# An antibody Fv against a putative signal transducing protein from Sphingobacterium

Target sequence: MENNWVKIATYTNELTSELAKVLLEQHGIVVVLLNKQDSSFKFGKIELLVQEGDAKNAQEIINEQNEKGIDEN

Starting design: VH: EVQLVESGGALVQPGRSLRLSCAASGFTFSSYKMHWVRQAPGKGLEWVSGISRSGSKTGYADSVKGRFTISRDNAKNSLYLQVNSLRAEDTALYYCVKELLNFGVLGDGPDPRTYWGQGTLVTVSS VL: DIVMTQFPLSLPVTPGEPASISCRSSQSLVELAGYAFLDWYLQKPGQSPQLLIYLGSHLESGVPDRFSGSGSGTDFTLKISRVEAEDVGVYYCMQSRRRFTFGQGTRLEIK

This is the structural model for those sequences.
């Protein structure tokens, strides 16, 4: 059965997209980055895609990471 | 272009309160953690407080815990710091700071970078 | 909190000569398979801090390439290959792996 790739996040910074990819791969999630930046202008997106069965878990991992570093309830 | 404009700093007596504000533009404000950092005259940089993207988590330096309250209004692209029971040692330039890293953003805004406003001066003097 | 220690605290430099500033953290700043959560800032007289280097070694846009950052784990170095008059100010390292903490600052002056 072929799994569908779904977009779960976008980035405008290549380094940030690579950090997110590494984060998800550390959780065993296969990640594809599609760089759609440029050609028409400096605004553009790097799309982060995962297989459909991983999408909900991947979103939760990203959301949890984005809430870290504040160190307060 | 990213802009962070702080306001609300004033000269006040010890024990008084102020509300500091930071108006943000040029990026998707709701997608970034935000911070207050202060600098006493002639001194180094001190992290004061931080707030998560949604505002659900907040953090404070020990020197201000219980007296300062950070908040945000994502609909108004604004960050706030309520500073209560002010002391002489709270005298400083207070900077609004956008955090660099974001692990997931939907948006077409400018490239995210760490940005500091110009600061708003709080002077606490008898 | 992660303690950041800078040295030297005062750095007089002859124009045109190299300069080196060290920053040490009480805990490793490396996370996510090798990324160091360490930034360098320059605060010129009368200005807000400006980012020079992020993630240990990445040069911010518009910063001259005579600036470089290196190091890993707990030991980091900012280097200026050839100091110019416009480089005068206070340099801070900052970690962002946890709640932000800063080094004490290094005042670079032209002697």

The site spanned the target's strand and loop at Thr10 to Asn13, a hydrophobic helical face at Leu15, Leu19 and Leu23, and a polar helix end running from Asn63 toward Ile70. Antibody residues are labelled heavy or light and numbered sequentially along each chain; unlabelled residues belong to the target. All structures and outcomes here were computed, and no affinity was measured.

## CDR-H3 and the target's helices

The first design was heavy Gly107Leu + Gly109Pro + Pro112Glu. The glycines had only grazed the target, while the proline rested on Asn13. In the model, binding appeared essentially unaffected, and the start remained the running best. The glutamate hydrogen-bonded to Thr12 and the Asn13 backbone, without an evident net benefit.

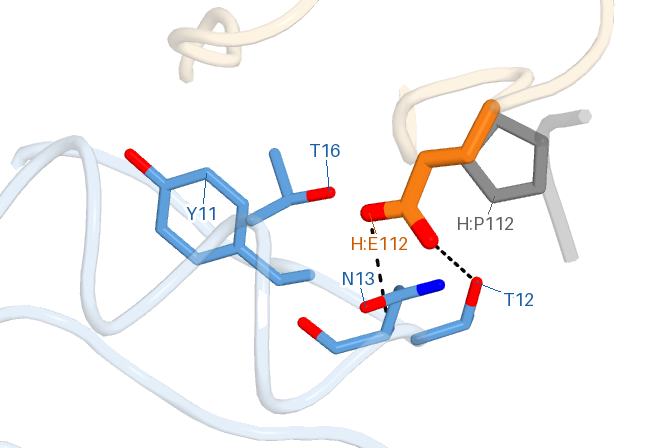
Heavy Pro112Glu near Thr12, Asn13 and Thr16, with the old side chain gray, the new one orange and target residues blue. These views use one predicted model apiece and draw its polar contacts as dashes; the description keeps to bonds found in a majority of the models.

Next came heavy Gly59Ile + Phe103Ser + Asp108Gly. The glycine and aspartate were peripheral; the phenylalanine lay against Leu19, Ala20, Leu23 and Gln65. Interaction was predicted to be disfavoured, and no reliable pose emerged. Serine probably could not fill the ring's hydrophobic space, though the other substitutions may have contributed.

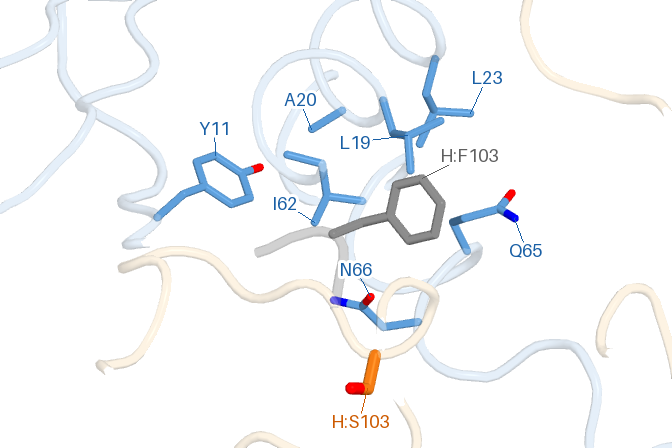
Heavy Phe103Ser, laid onto the earlier pose, among Leu19, Ala20, Leu23 and Gln65.

## CDR-H2 and the end of the helix

Heavy Lys57Leu + Asn102Asp + light Leu32Arg changed, respectively, a contact with Glu67 and Ile70, a hydrogen bond to Asn66, and packing against Leu23. Predicted binding decreased, with the pose left uncertain. Removing a positive charge near Glu67 and adding one beside Leu23 were both plausible costs.

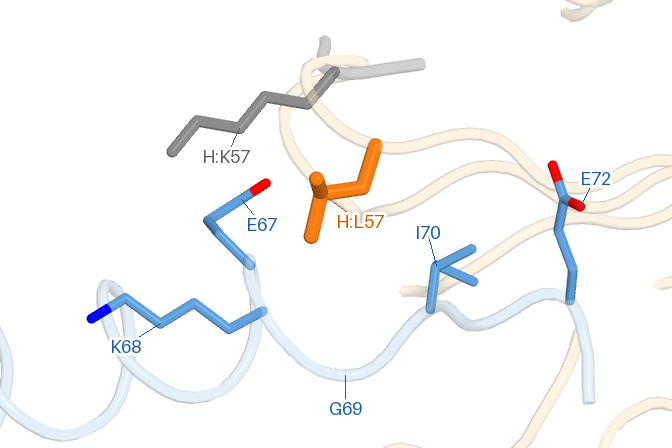
Heavy Lys57Leu near Glu67 and Ile70.

In heavy Ser52Tyr + light Tyr35Met + Arg99Tyr, the serine had bonded to Glu67, the tyrosine had covered Leu15 and Leu19, and the arginine had brushed Gly69 to Asp71. Modelled binding worsened. The complex could not be placed confidently, so the cause remained open.

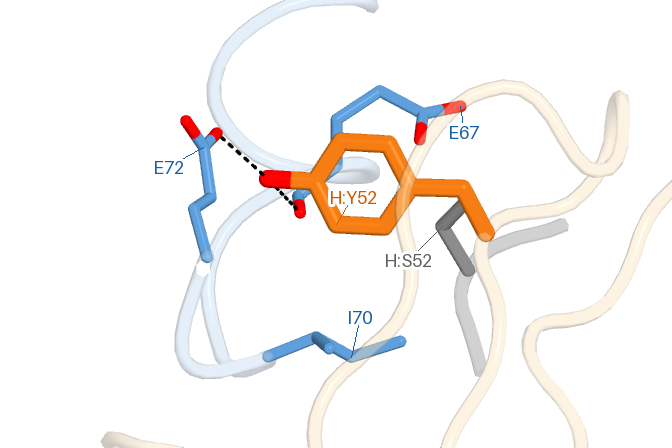
Heavy Ser52Tyr beside Glu67 and Ile70.

Heavy Gly50Glu + Arg53Tyr + Asp108Asn replaced two marginal residues and an arginine that bonded to Asn63 and paired with Glu67. When these went in, predicted affinity fell, again without a dependable pose. Losing a salt bridge and putting an acid near Ile70 may both have hurt.

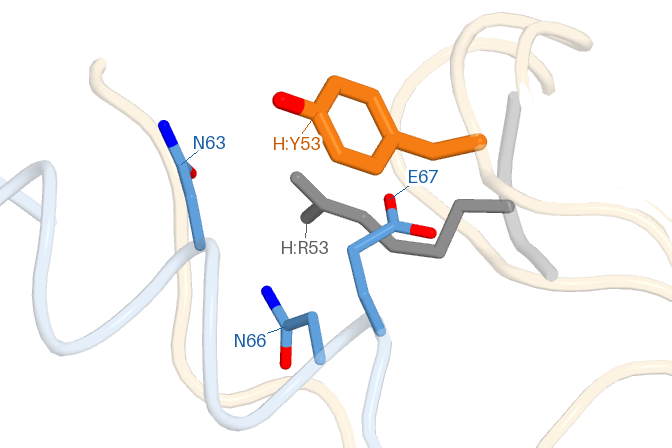
Heavy Arg53Tyr facing Asn63, Asn66 and Glu67.

## Along the strand and its loop

Heavy Val105Gly + Leu106Asp + Asp108Thr was also built from the start. The valine had bonded through its backbone to Thr10, while the other two hardly reached the target. This was the stronger predicted binder, and it became the running best. Heavy position 105 lost its bonds, but heavy Asp106 accepted hydrogen bonds from Thr12, including its backbone. A short carboxylate plausibly suited this polar loop, although no substitution was tested alone.

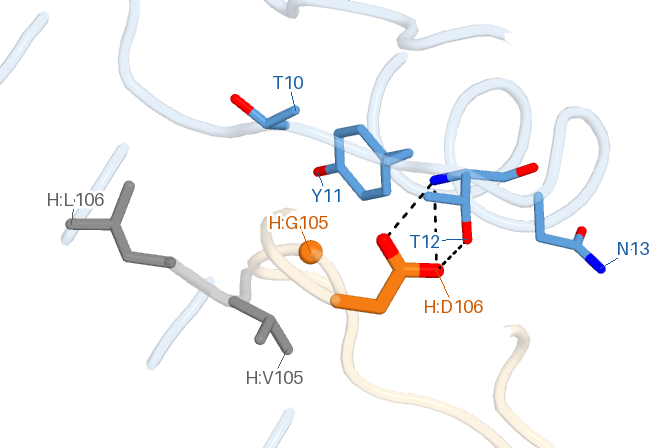
Heavy Leu106Asp + Val105Gly along Thr10 to Asn13, with the old binder laid onto the new pose.

Heavy Gly107Leu + Pro112Glu returned on this background, where the glycine shared a backbone bond with Thr10 and the proline had no lasting contact. The pair appeared to impair modelled binding. The leucine met Tyr11 and the glutamate bonded to Thr16, but the Thr10 bond vanished. Glycine's flexibility may have mattered more in the altered loop.

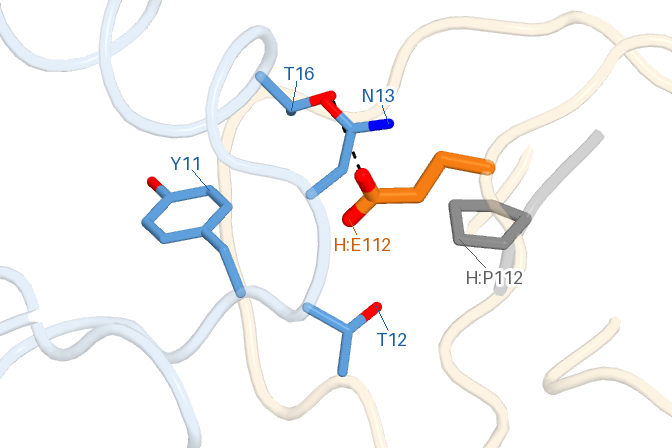
Heavy Pro112Glu near Asn13 and Thr16.

## The Leu19 face and the two flanking loops

Heavy Gly50Trp + Leu101His altered a glycine just within reach of Ile70 and a leucine seated on Leu19. Interaction was predicted to be strongly disfavoured, and no convincing pose was found. Tryptophan may have been too large, or histidine too polar for its hydrophobic neighbour.

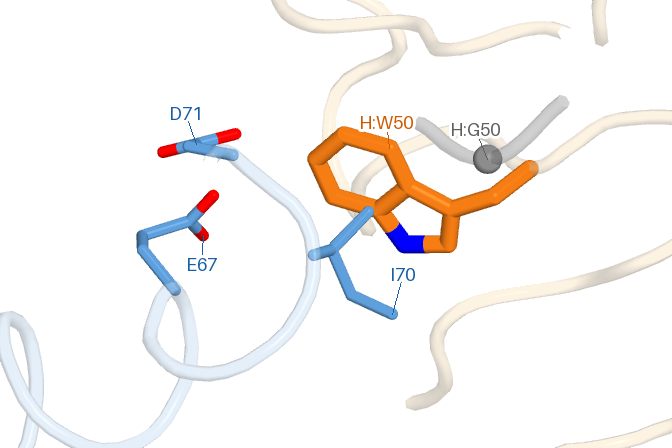
Heavy Gly50Trp near Glu67, Ile70 and Asp71.

With heavy Ser56Thr + Asp106Met + light Arg98Leu, the old residues had skimmed Glu67, bonded to Thr12 and formed a salt bridge with Glu72, respectively. The computed change in binding was a decrease. Methionine made only a backbone bond to Thr10, and the salt bridge disappeared. Its inability to replace the carboxylate's bonds was one likely cost.

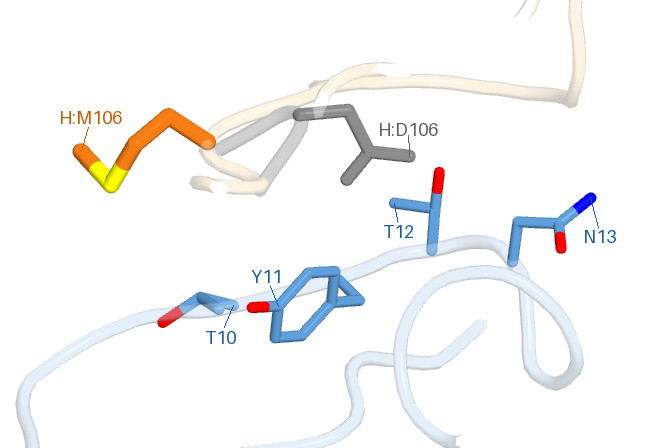
Heavy Asp106Met beside Thr10 to Asn13.

Heavy Gly50Leu + light Arg98Gly again changed the glycine near Ile70 and the arginine paired with Glu72. Predicted binding improved greatly, making this the running best. The leucine settled against Gly69 and Ile70, and Asp71 gained backbone bonds from heavy Thr58 and Tyr60 and a salt bridge from heavy Lys65. A medium-sized hydrophobic side chain probably supported this target loop, while removing the arginine may have given it room. The Glu72 salt bridge was evidently dispensable here.

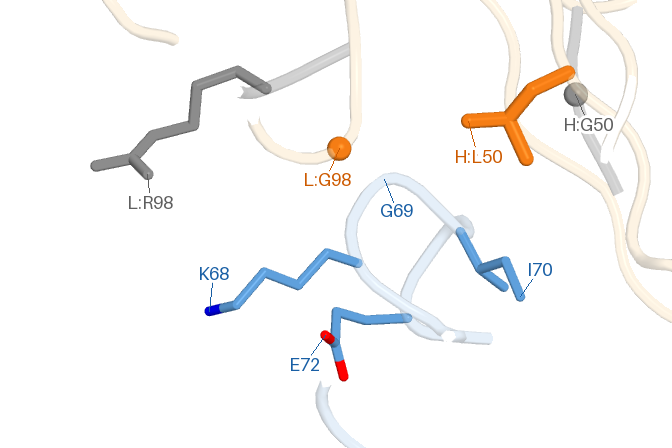
Heavy Gly50Leu + light Arg98Gly around Lys68, Gly69, Ile70 and Glu72.

Then came heavy Ser52Arg + Asp106Arg + light His58Asn. The serine and histidine lightly touched Ile70 and Leu15, whereas the aspartate now engaged Tyr11, Thr12 and Asn13. With these in place, predicted affinity fell sharply. Heavy Arg52 paired with Glu67, but heavy Arg106 made only a backbone bond to Thr10. Replacing a hydrogen-bond acceptor with a long, positive donor probably disrupted the loop contacts.

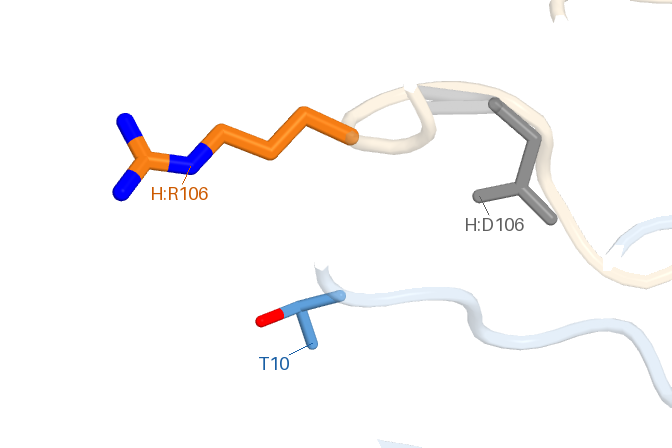
Heavy Asp106Arg near Thr10, with the old binder laid onto the new pose.

## Around Asn66, Ile70 and Asn13

In heavy Thr58Val + Gly104Ser + light Tyr35Ile, the threonine had bonded to the Asp71 backbone, the glycine had sat loosely between Tyr11 and Asn66, and the tyrosine had covered Leu15 and Leu19. This design was the weaker predicted binder. Valine kept the backbone bond and serine bonded to Asn66, but isoleucine reached only Leu19. Reduced hydrophobic coverage may have outweighed the added bond.

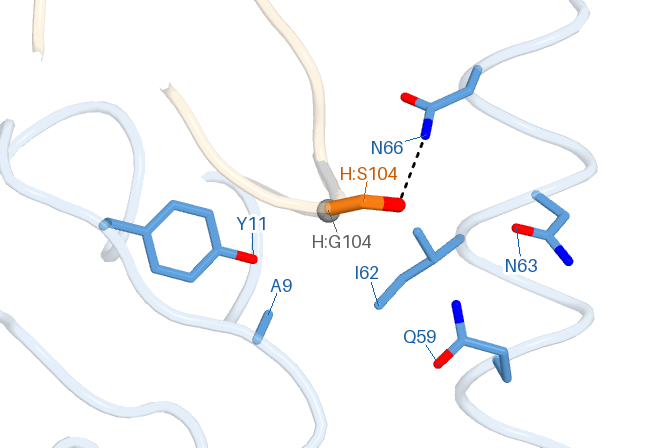
Heavy Gly104Ser among Tyr11, Ile62 and Asn66.

Heavy Leu50Gly + Pro110Ala removed the leucine lying on Gly69 and Ile70 and a proline skirting Asn13 and Thr16. Modelled binding appeared severely impaired. Glycine scarcely reached Ile70, and heavy Thr58 lost its Asp71 bond, suggesting that the leucine had held that loop in position.

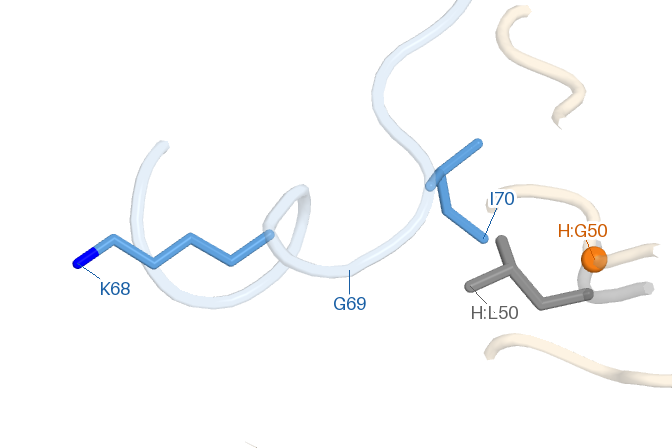
Heavy Leu50Gly beside Lys68, Gly69 and Ile70.

Heavy Pro110Tyr + light Tyr54Ile changed the same proline and a tyrosine at the edge of Leu15. Interaction was predicted to be heavily disfavoured. Neither new residue made much contact, while heavy Asp106 and Gly109 lost bonds to Asn13. The proline may have shaped CDR-H3, though direct contacts did not explain so large a drop.

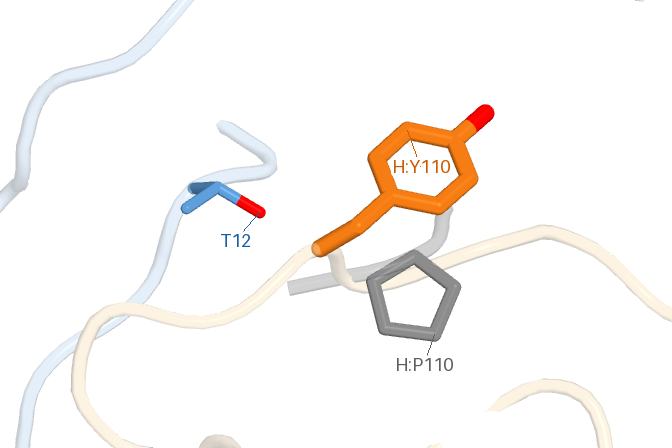
Heavy Pro110Tyr near Thr12, with the old binder laid onto the new pose.

Heavy Leu50Gly + light Ala33Gly took away the leucine on Gly69 and Ile70 together with an alanine whose backbone bonded to Gln26. Computed binding showed a large decrease. The Gln26 bond went, and heavy Lys57 and Thr58 let go of Ile70 and Asp71, again consistent with a loop left unsupported.

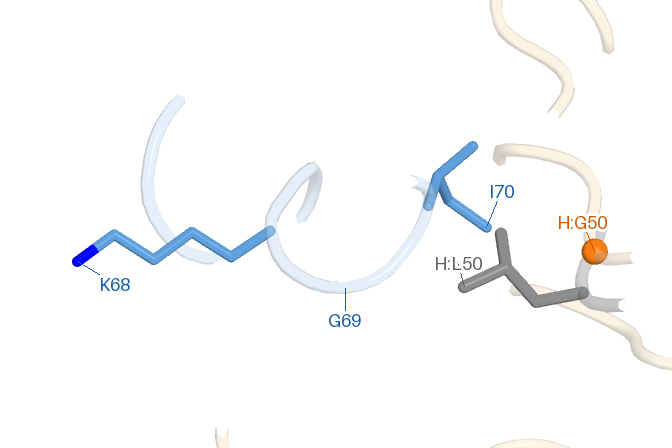
Heavy Leu50Gly next to Gly69 and Ile70.

Heavy Gly104Ile + light Arg97Asp replaced the glycine near Asn66 and an arginine close to the similarly charged Lys68. Predicted binding worsened markedly. The aspartate formed a salt bridge with Lys68, but isoleucine pressed on Asn66, which lost its bonds to heavy Asn102 and Phe103. Crowding seemed likely, since the smaller serine had accompanied a smaller loss.

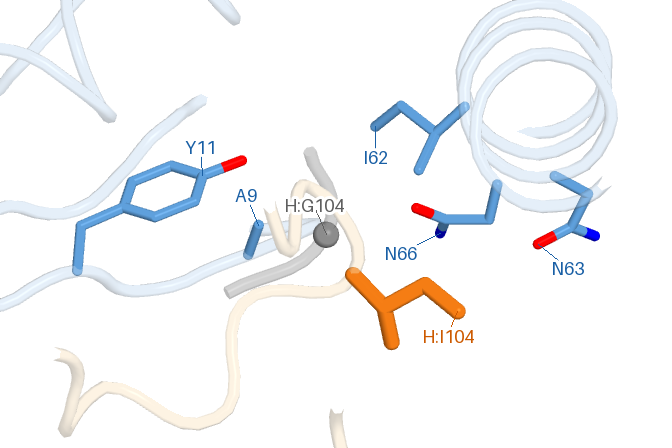
Heavy Gly104Ile among Tyr11, Ile62 and Asn66.

Heavy Leu50Gly + Asp106Glu changed the residues holding Ile70 on one side and Tyr11 to Asn13 on the other. Once they went in, predicted affinity dropped steeply. Glutamate retained bonds to the Thr12 and Asn13 backbone, though it lost the other Thr12 bond. Heavy Thr58 and Tyr60 released Asp71, pointing to the missing leucine as the likelier cause.

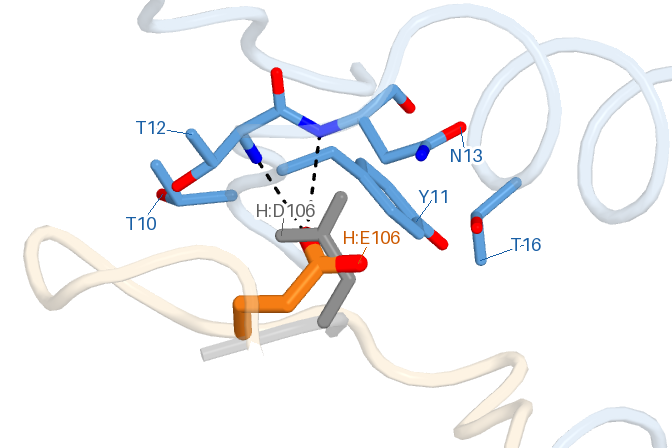
Heavy Asp106Glu along Thr10 to Asn13.

## What the target wants

The best design carried heavy Gly50Leu + Val105Gly + Leu106Asp + Asp108Thr + light Arg98Gly. Its modelled interface was confident, and it was predicted to bind far better than the start.

Final design: VH: EVQLVESGGALVQPGRSLRLSCAASGFTFSSYKMHWVRQAPGKGLEWVSLISRSGSKTGYADSVKGRFTISRDNAKNSLYLQVNSLRAEDTALYYCVKELLNFGGDGTGPDPRTYWGQGTLVTVSS VL: DIVMTQFPLSLPVTPGEPASISCRSSQSLVELAGYAFLDWYLQKPGQSPQLLIYLGSHLESGVPDRFSGSGSGTDFTLKISRVEAEDVGVYYCMQSRGRFTFGQGTRLEIK

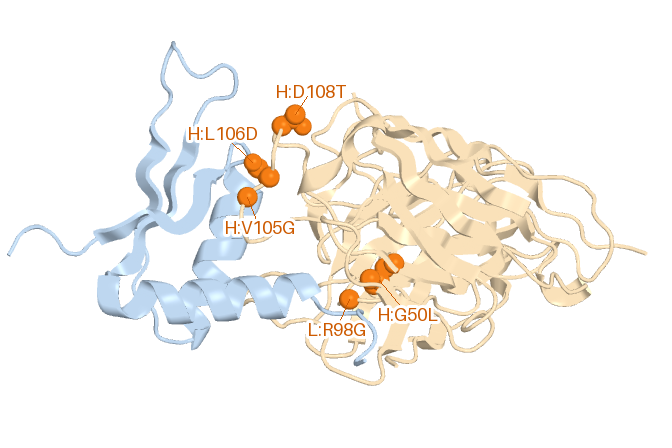
The final complex, with the target pale blue, the binder pale orange and side chains that differ from the start as orange spheres.

The predictions favoured hydrophobic cover for Leu15, Leu19 and Leu23, supplied by heavy Leu101 and Phe103 and light Leu32 and Tyr35. On one flank, they favoured a short acid at heavy 106 for Thr12 and Asn13, in a loop retaining heavy Gly107 and Pro110. On the other, they favoured leucine at heavy 50 against Gly69 and Ile70, paired with glycine at light 98. Heavy Asn102 served Asn66, and heavy Lys57 and Lys65 complemented Glu67 and Asp71.

Because substitutions always came in groups, these preferences remain inferences. The predictions argued against polar residues on the hydrophobic face, bulk at heavy 104, methionine or arginine at heavy 106, and glycine, glutamate or tryptophan at heavy 50. A new salt bridge was not enough when existing hydrogen bonds were lost along with it.